# A nanobody against a putative acetyltransferase from Bacillota

The target, a putative acetyltransferase: MDKCRLIKPDISYEKDIISFRKEMLDANSSMDGTGPLKRMDSIVEWLEFNHRLENKNTVPANWVTTEQYIYVREIDNKIIGMIQFRHYFNDYIEKYAGHIGYSVRPDERRKGYAKRMLSDCLQICKAYGLKDVLILCIQGNEGSKRTIMANGGIYESTVYCESDDVYLERYWIHL

The starting nanobody, numbered sequentially: QVQLQESGGGLVQPGGSLRLSCAASGTKSSLYSVGWYRQAPGKERELVASINFEEYIRYAESVEGRFTISRDNVKNTLYLQMNSLKPEDTAMYYCRDNLDQSWGQGTQVTVSS

A model of the two together, with the target as the first chain:
Amino acid sequence: MDKCRLIKPDISYEKDIISFRKEMLDANSSMDGTGPLKRMDSIVEWLEFNHRLENKNTVPANWVTTEQYIYVREIDNKIIGMIQFRHYFNDYIEKYAGHIGYSVRPDERRKGYAKRMLSDCLQICKAYGLKDVLILCIQGNEGSKRTIMANGGIYESTVYCESDDVYLERYWIHL
Amino acid sequence: QVQLQESGGGLVQPGGSLRLSCAASGTKSSLYSVGWYRQAPGKERELVASINFEEYIRYAESVEGRFTISRDNVKNTLYLQMNSLKPEDTAMYYCRDNLDQSWGQGTQVTVSS
Repeated sequence: MDKCRLIKPDISYEKDIISFRKEMLDANSSMDGTGPLKRMDSIVEWLEFNHRLENKNTVPANWVTTEQYIYVREIDNKIIGMIQFRHYFNDYIEKYAGHIGYSVRPDERRKGYAKRMLSDCLQICKAYGLKDVLILCIQGNEGSKRTIMANGGIYESTVYCESDDVYLERYWIHL
Repeated sequence: QVQLQESGGGLVQPGGSLRLSCAASGTKSSLYSVGWYRQAPGKERELVASINFEEYIRYAESVEGRFTISRDNVKNTLYLQMNSLKPEDTAMYYCRDNLDQSWGQGTQVTVSS
């Protein structure tokens, strides 16, 4: 597998961010770990929103400081996936969201990139000071479950999210 | 705390369209997990459409294909585009912020021939 790195998105990736979104939408894929990218009119607005999420002075009062990353293959500068790291919890995030959300580009799936992207993000979480990381997946999402388990995820419980009408499996990863 | 204000309801003929809006004000909050609910006379309040923080969208079966939920994260506004309206869509429509468990006051939609 080609070398990849997590970076914070910037305007130099604008064209590939647009392509990533189009491919995800065309594949009818969920876009976990991308914030409002799905429906943002411009990439500049998405980047500005990400900046506000990182700063405790600008993050919405009902959210938590959050870092947005893109996972970039170095040989061709292609965005392979996107991942968010939410720094702490409020009641909603602890129950239904967890620390991590992520997505992999449709044509790059089943190549081991999801496992590596999560592993690389867990090092960021550890450097930030976390001892344990909470990750959720929708019940029946075997791809996400395998990725979490491959990174040492230990099942905790399943909760029902009424507003989304889904069952969510909760996993902890000890760092 | 967030305050929610719905608008855009009214009287419309069957087959018509309306666009509902829900503006959030008060504290610095964002509409991350939000939805539209409705309550017809003598019925329980039911979910119409929702968007969560990962942009996952859910519609009630009775409105899928006719209604479209959207939000503007910059303006802190939730929308419901209602097309091909039917008499059974007549109800008071409410927006809800699921994070704060806050409700708006509602806006009446009446579909009458």

Every structure and every effect on binding here is a computer prediction, not a measurement.

## CDR1 and the neighbouring CDR2

We begin with K28D+S30V in CDR1. The binder's Lys28 hydrogen-bonds to the backbone of target Asn57 and Ala61, while its Ser30 rests on target Pro60 and bonds through its backbone to Asn62. The binder bearing both changes is predicted to stick better than the starting design, and becomes the running best. Asp28 now makes a backbone hydrogen bond to target Arg52, and Val30 keeps the serine's contacts. An acid may suit the nearby arginine, and valine the nonpolar proline ring, but we cannot divide the credit.

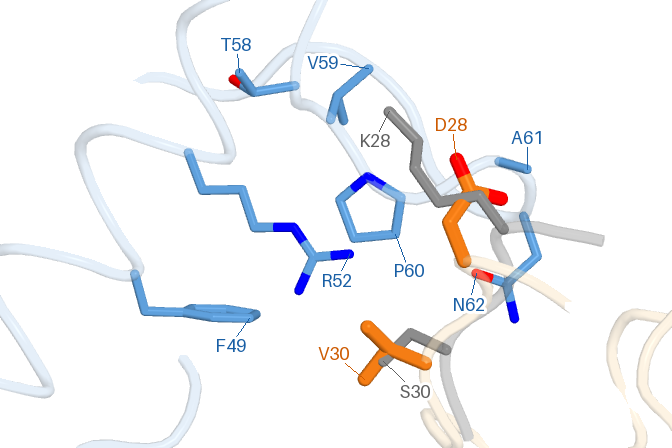
K28D+S30V near target Arg52, Pro60, Ala61 and Asn62, with old side chains gray, new ones orange and target residues blue. The close-ups each come from a single predicted structure, whose polar contacts are dashed; the discussion ignores those that don't recur across predictions.

Next comes Y32F+E54F. The binder's Tyr32 lies against target Phe49 and Trp63. Its Glu54, in CDR2, sits beside the like-charged target Asp32, bonds to the Gly33 backbone and forms a salt bridge with Arg86. Introducing the pair is expected to lower binding sharply. No reliable pose emerges, so we can only suspect that a bulky, nonpolar ring fits the glutamate's polar surroundings poorly.

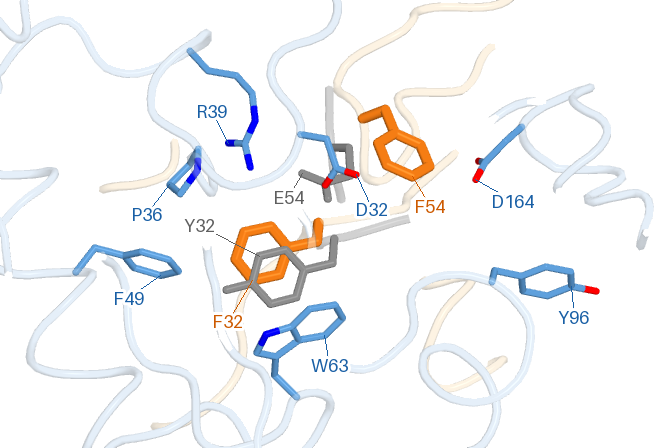
Y32F+E54F with target Asp32, Arg39, Phe49 and Trp63.

Now take F53V+D100E. The binder's Phe53, in CDR2, nestles against target Trp63, Tyr92 and Ala97, while Asp100, in CDR3, only grazes target Asn62. Scored against the running best, this variant's predicted binding is far worse. Its placement is uncertain. Valine may be too small to replace the ring, though the second change could contribute.

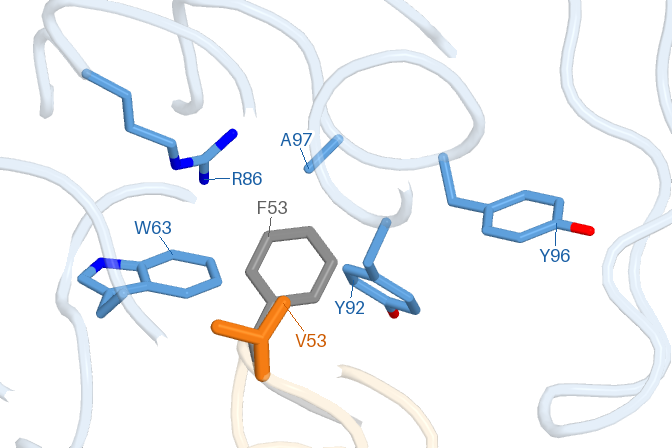
F53V with target Trp63, Tyr92 and Ala97.

F53E alters that same ring alone, putting an acid in place of the group touching target Trp63, Tyr92 and Ala97. The modelled grip loosens. The binder shifts, and Glu53 lies against target Gly35 and Pro36, forming a salt bridge with Arg39. The binder's Ser33 also loses target Tyr92. The new charge pair apparently cannot repay the lost aromatic packing.

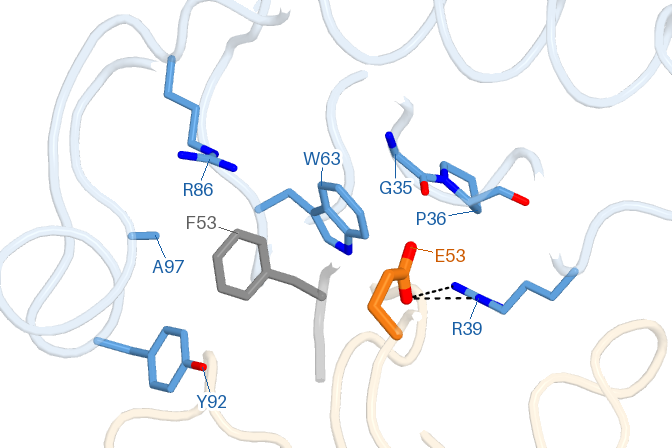
F53E with target Gly35, Pro36, Arg39, Trp63 and Tyr92.

## CDR2 and the target's acidic loop

In S50D+D100K, we replace the binder's Ser50, which hydrogen-bonds to the backbone of target Ser163, and its Asp100, at the edge of target Asn62. This binder is predicted to stick far worse than the running best. It has no trustworthy pose. An aspartate may be repelled by the acids flanking Ser163, but the lysine's effect cannot be separated out.

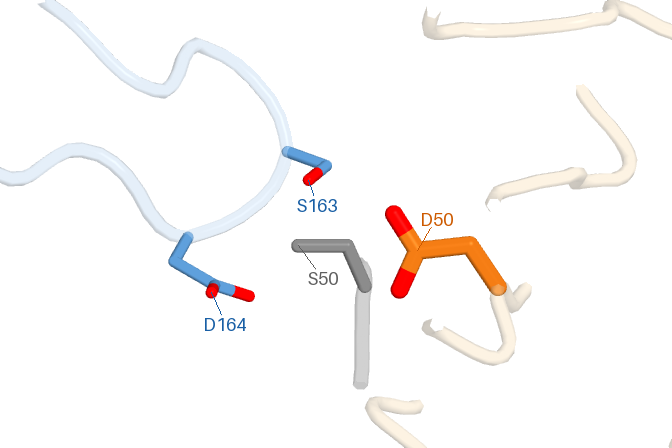
S50D with target Ser163 and Asp164.

Y56L replaces a CDR2 tyrosine that leans on target Asp164 and Val166. Introducing it is expected to lower binding. Leu56 still meets Asp164 but misses Val166, and the binder's Arg58 loses a hydrogen bond to the target's Glu162 backbone. The longer, flatter tyrosine probably covers this surface better.

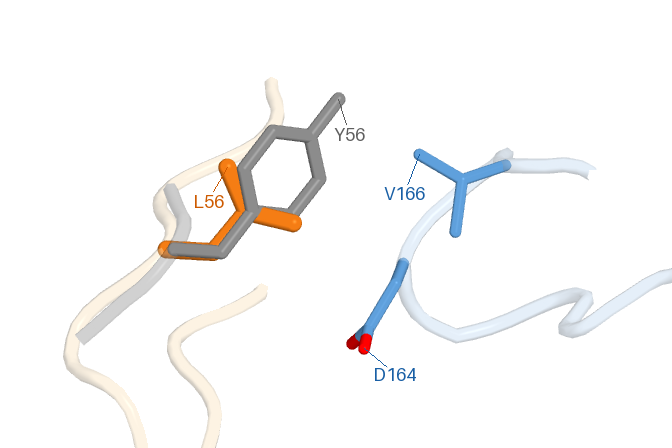
Y56L with target Asp164 and Val166.

Further along CDR2 we have I57V+R58N. The binder's Ile57 brushes target Arg39. Its Arg58 bonds to the target's Glu162 backbone, lies along Asp164 and Asp165, and makes a salt bridge with the latter. The variant's computed binding is judged better, so both changes are carried forward. Val57 remains peripheral, while Asn58 bonds to the Ser163 backbone and touches Asp164. The binder's Ser50 also settles against Ser163, and its Glu55 gains contacts with target Pro36 and Arg39. The salt bridge is gone, but the shorter side chains may let the loop sit closer.

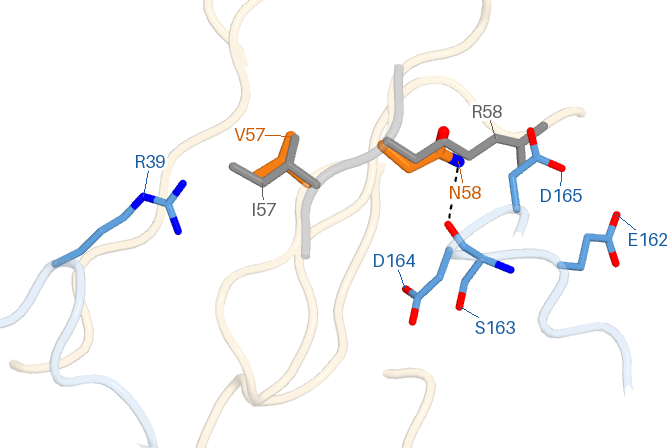
I57V+R58N with target Arg39 and Glu162 through Asp165.

## CDR3 and its neighbours

The binder is next altered by N58G+L99T. Its Asn58 holds target Ser163 and Asp164, and its Leu99, in CDR3, lies against target Asn62, Trp63 and Tyr92. The predicted grip loosens. Thr99 keeps the leucine's partners, but Gly58 makes no lasting contact, and the salt bridge from binder Glu54 to target Arg86 disappears. Losing the asparagine may unsettle CDR2, although threonine also offers the aromatic rings less nonpolar surface.

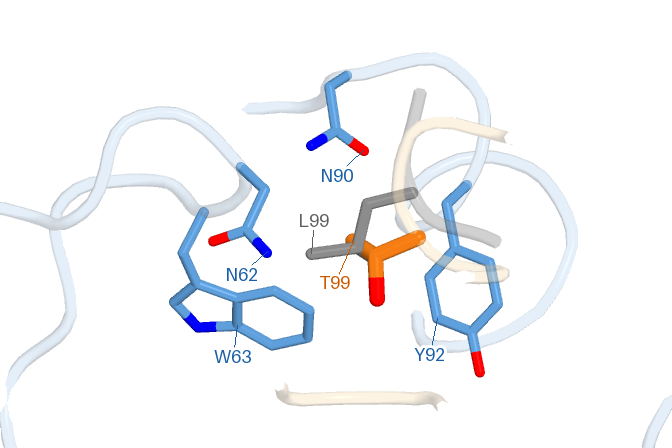
L99T with target Asn62, Trp63 and Tyr92.

D97R+L99P stays within CDR3, where the binder's Asp97 hydrogen-bonds to target Asn62 and Leu99 meets Asn62, Trp63 and Tyr92. The binder bearing this pair is predicted to stick far worse. It shifts position: Pro99 lands on target Asp91, Lys95 and Tyr96, and Arg97 scarcely reaches Asp91. CDR1 loses its contact with target Pro60 and the salt bridge from its Asp28 to target Arg52. Either the reversed charge or proline's constrained backbone could be displacing the binder.

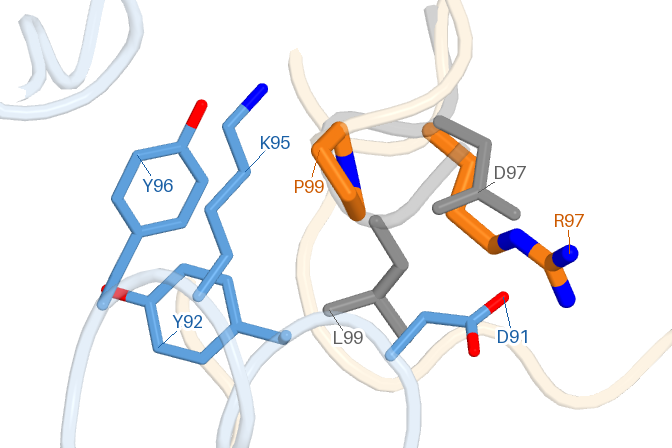
D97R+L99P with target Asp91, Tyr92, Lys95 and Tyr96, the old binder overlaid on the new pose.

## Around the target's Trp63 and Tyr92

S33P changes a CDR1 serine that both touches and hydrogen-bonds to target Tyr92. Introducing it is expected to lower binding greatly. The complex has no dependable arrangement to inspect. Proline lacks both the hydroxyl and the backbone amide hydrogen, so it may break that bond and distort the loop.

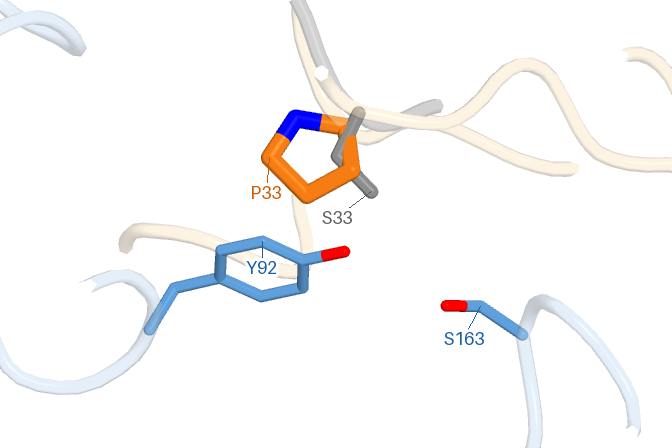
S33P with target Tyr92 and Ser163.

Next door, Y32F removes the hydroxyl from the binder ring lying against target Phe49 and Trp63. Against the running best, its predicted binding is judged better, and we keep it. Phe32 retains both partners and adds target Pro60 and Asn62, although binder Asp97 loses its bond to Asn62. The plain ring probably settles more easily into this largely nonpolar patch. That points to E54F as the trouble in the earlier pair, though the rest of the binder has since changed.

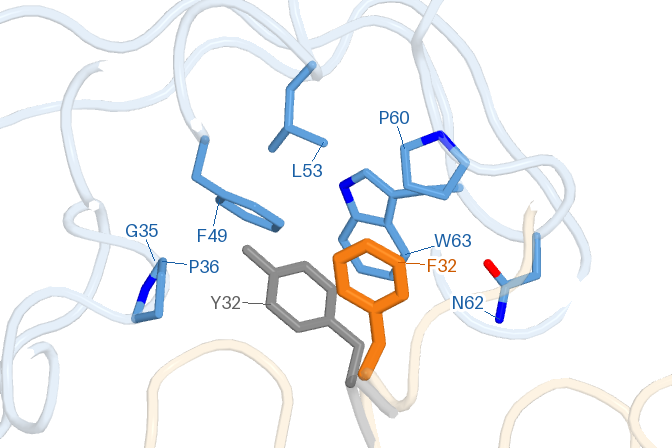
Y32F with target Phe49, Pro60, Asn62 and Trp63.

Now the binder is altered by S29G+F53H. Its Ser29, in CDR1, skims target Asn62, and its Phe53 sits against target Trp63, Tyr92 and Ala97. The modelled grip loosens greatly. Gly29 has no stable partner, and His53 only brushes Gly35, Arg86, Tyr92 and Ala97. CDR1 also loses contacts along target Pro60 to Asn62. A smaller, polar ring may fill the site poorly, and glycine may make CDR1 too flexible.

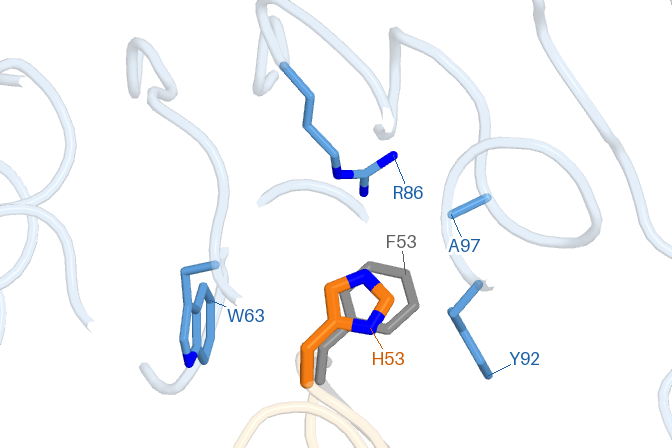
F53H with target Trp63, Arg86, Tyr92 and Ala97.

F53L keeps the position nonpolar while removing the ring that meets target Trp63, Tyr92 and Ala97. This binder is predicted to stick far worse than the running best. Leu53 turns to target Gly35 and Pro36, binder Ser33 loses its bond to Tyr92, and binder Glu54 lets go of target Asp32 and Gly33. Hydrophobicity alone seems insufficient here.

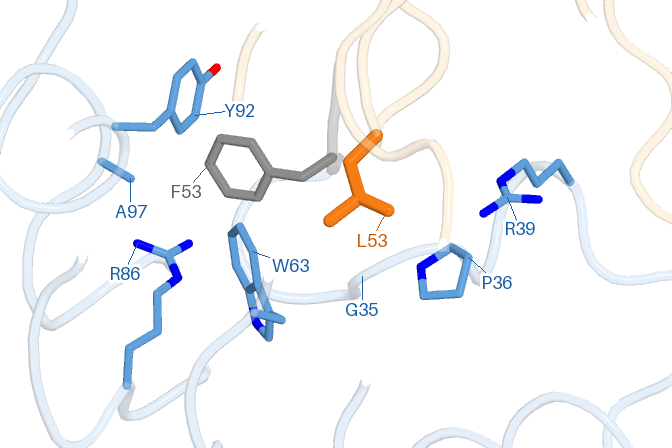
F53L with target Gly35, Pro36, Trp63, Tyr92 and Ala97.

F53L+Y56R replaces that same ring together with the binder's Tyr56, which rests on target Asp164. Introducing both is expected to lower binding steeply. This time Leu53 touches Trp63 and Tyr92 but misses Ala97. Arg56 forms no salt bridge with the nearby acids and merely grazes target Ile138, so it appears to offer no compensation for the leucine.

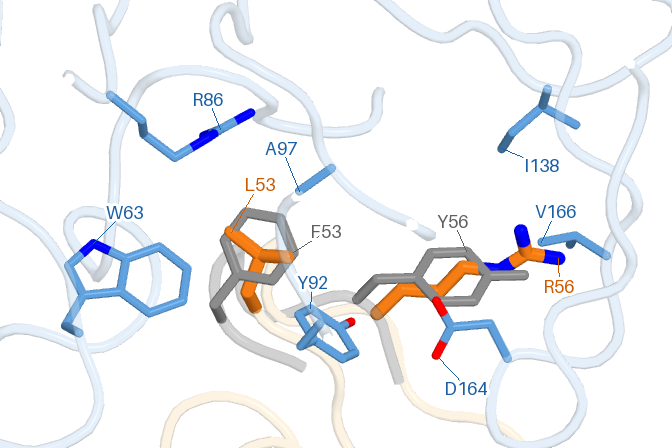
F53L+Y56R with target Trp63, Tyr92, Ala97, Ile138 and Asp164.

With D28N+F53I, we change the binder's Asp28, linked backbone to backbone with target Ala61, and again its Phe53, against target Trp63, Tyr92 and Ala97. The variant's computed binding is judged far worse. Asn28 preserves the backbone bond, while Ile53 reaches Trp63 and Tyr92 but not Ala97. The missing ring is the likelier cause, though the lost charge may also matter.

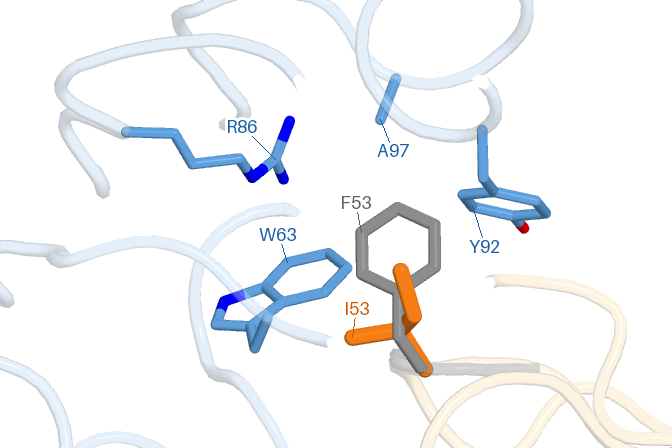
F53I with target Trp63, Arg86, Tyr92 and Ala97.

## What this target wants

The best design overall carries K28D+S30V+Y32F+I57V+R58N. Its interface is modelled with confidence, and it is predicted to bind far better than the start.

Its sequence: QVQLQESGGGLVQPGGSLRLSCAASGTDSVLFSVGWYRQAPGKERELVASINFEEYVNYAESVEGRFTISRDNVKNTLYLQMNSLKPEDTAMYYCRDNLDQSWGQGTQVTVSS

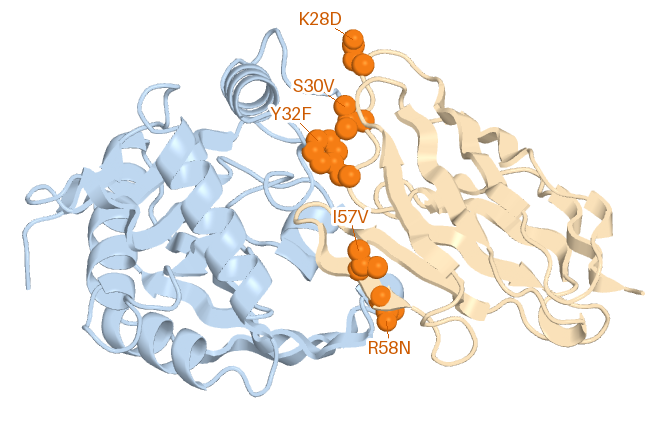
The final complex, with the target pale blue, the binder pale orange and side chains that differ from the start as orange spheres.

The predictions favor nonpolar packing around the target's Trp63. Binder Phe32 covers the Phe49 and Pro60 side, while Phe53 and Leu99 meet the Tyr92 side. Position 53 appears to need its large, flat ring, since every variant replacing it fares worse. Nearby, they favor a small hydrogen-bonding serine at binder position 33, and Asp28 with Val30 along the target's Pro60 loop.

At the target's acidic loop, the predictions favor neutral polar side chains: binder Ser50 and Asn58 bonding to the Ser163 backbone, and Tyr56 resting on Asp164. The binder's Asn52 also bonds to Asp164, and its Glu55 pairs with target Arg39, though neither is varied.

They argue against proline at binder position 33 and leucine at 56. More tentatively, because these changes come in pairs, avoid an acid at 50, a bulky ring in place of Glu54, glycine at 58, and arginine at 97 with proline at 99.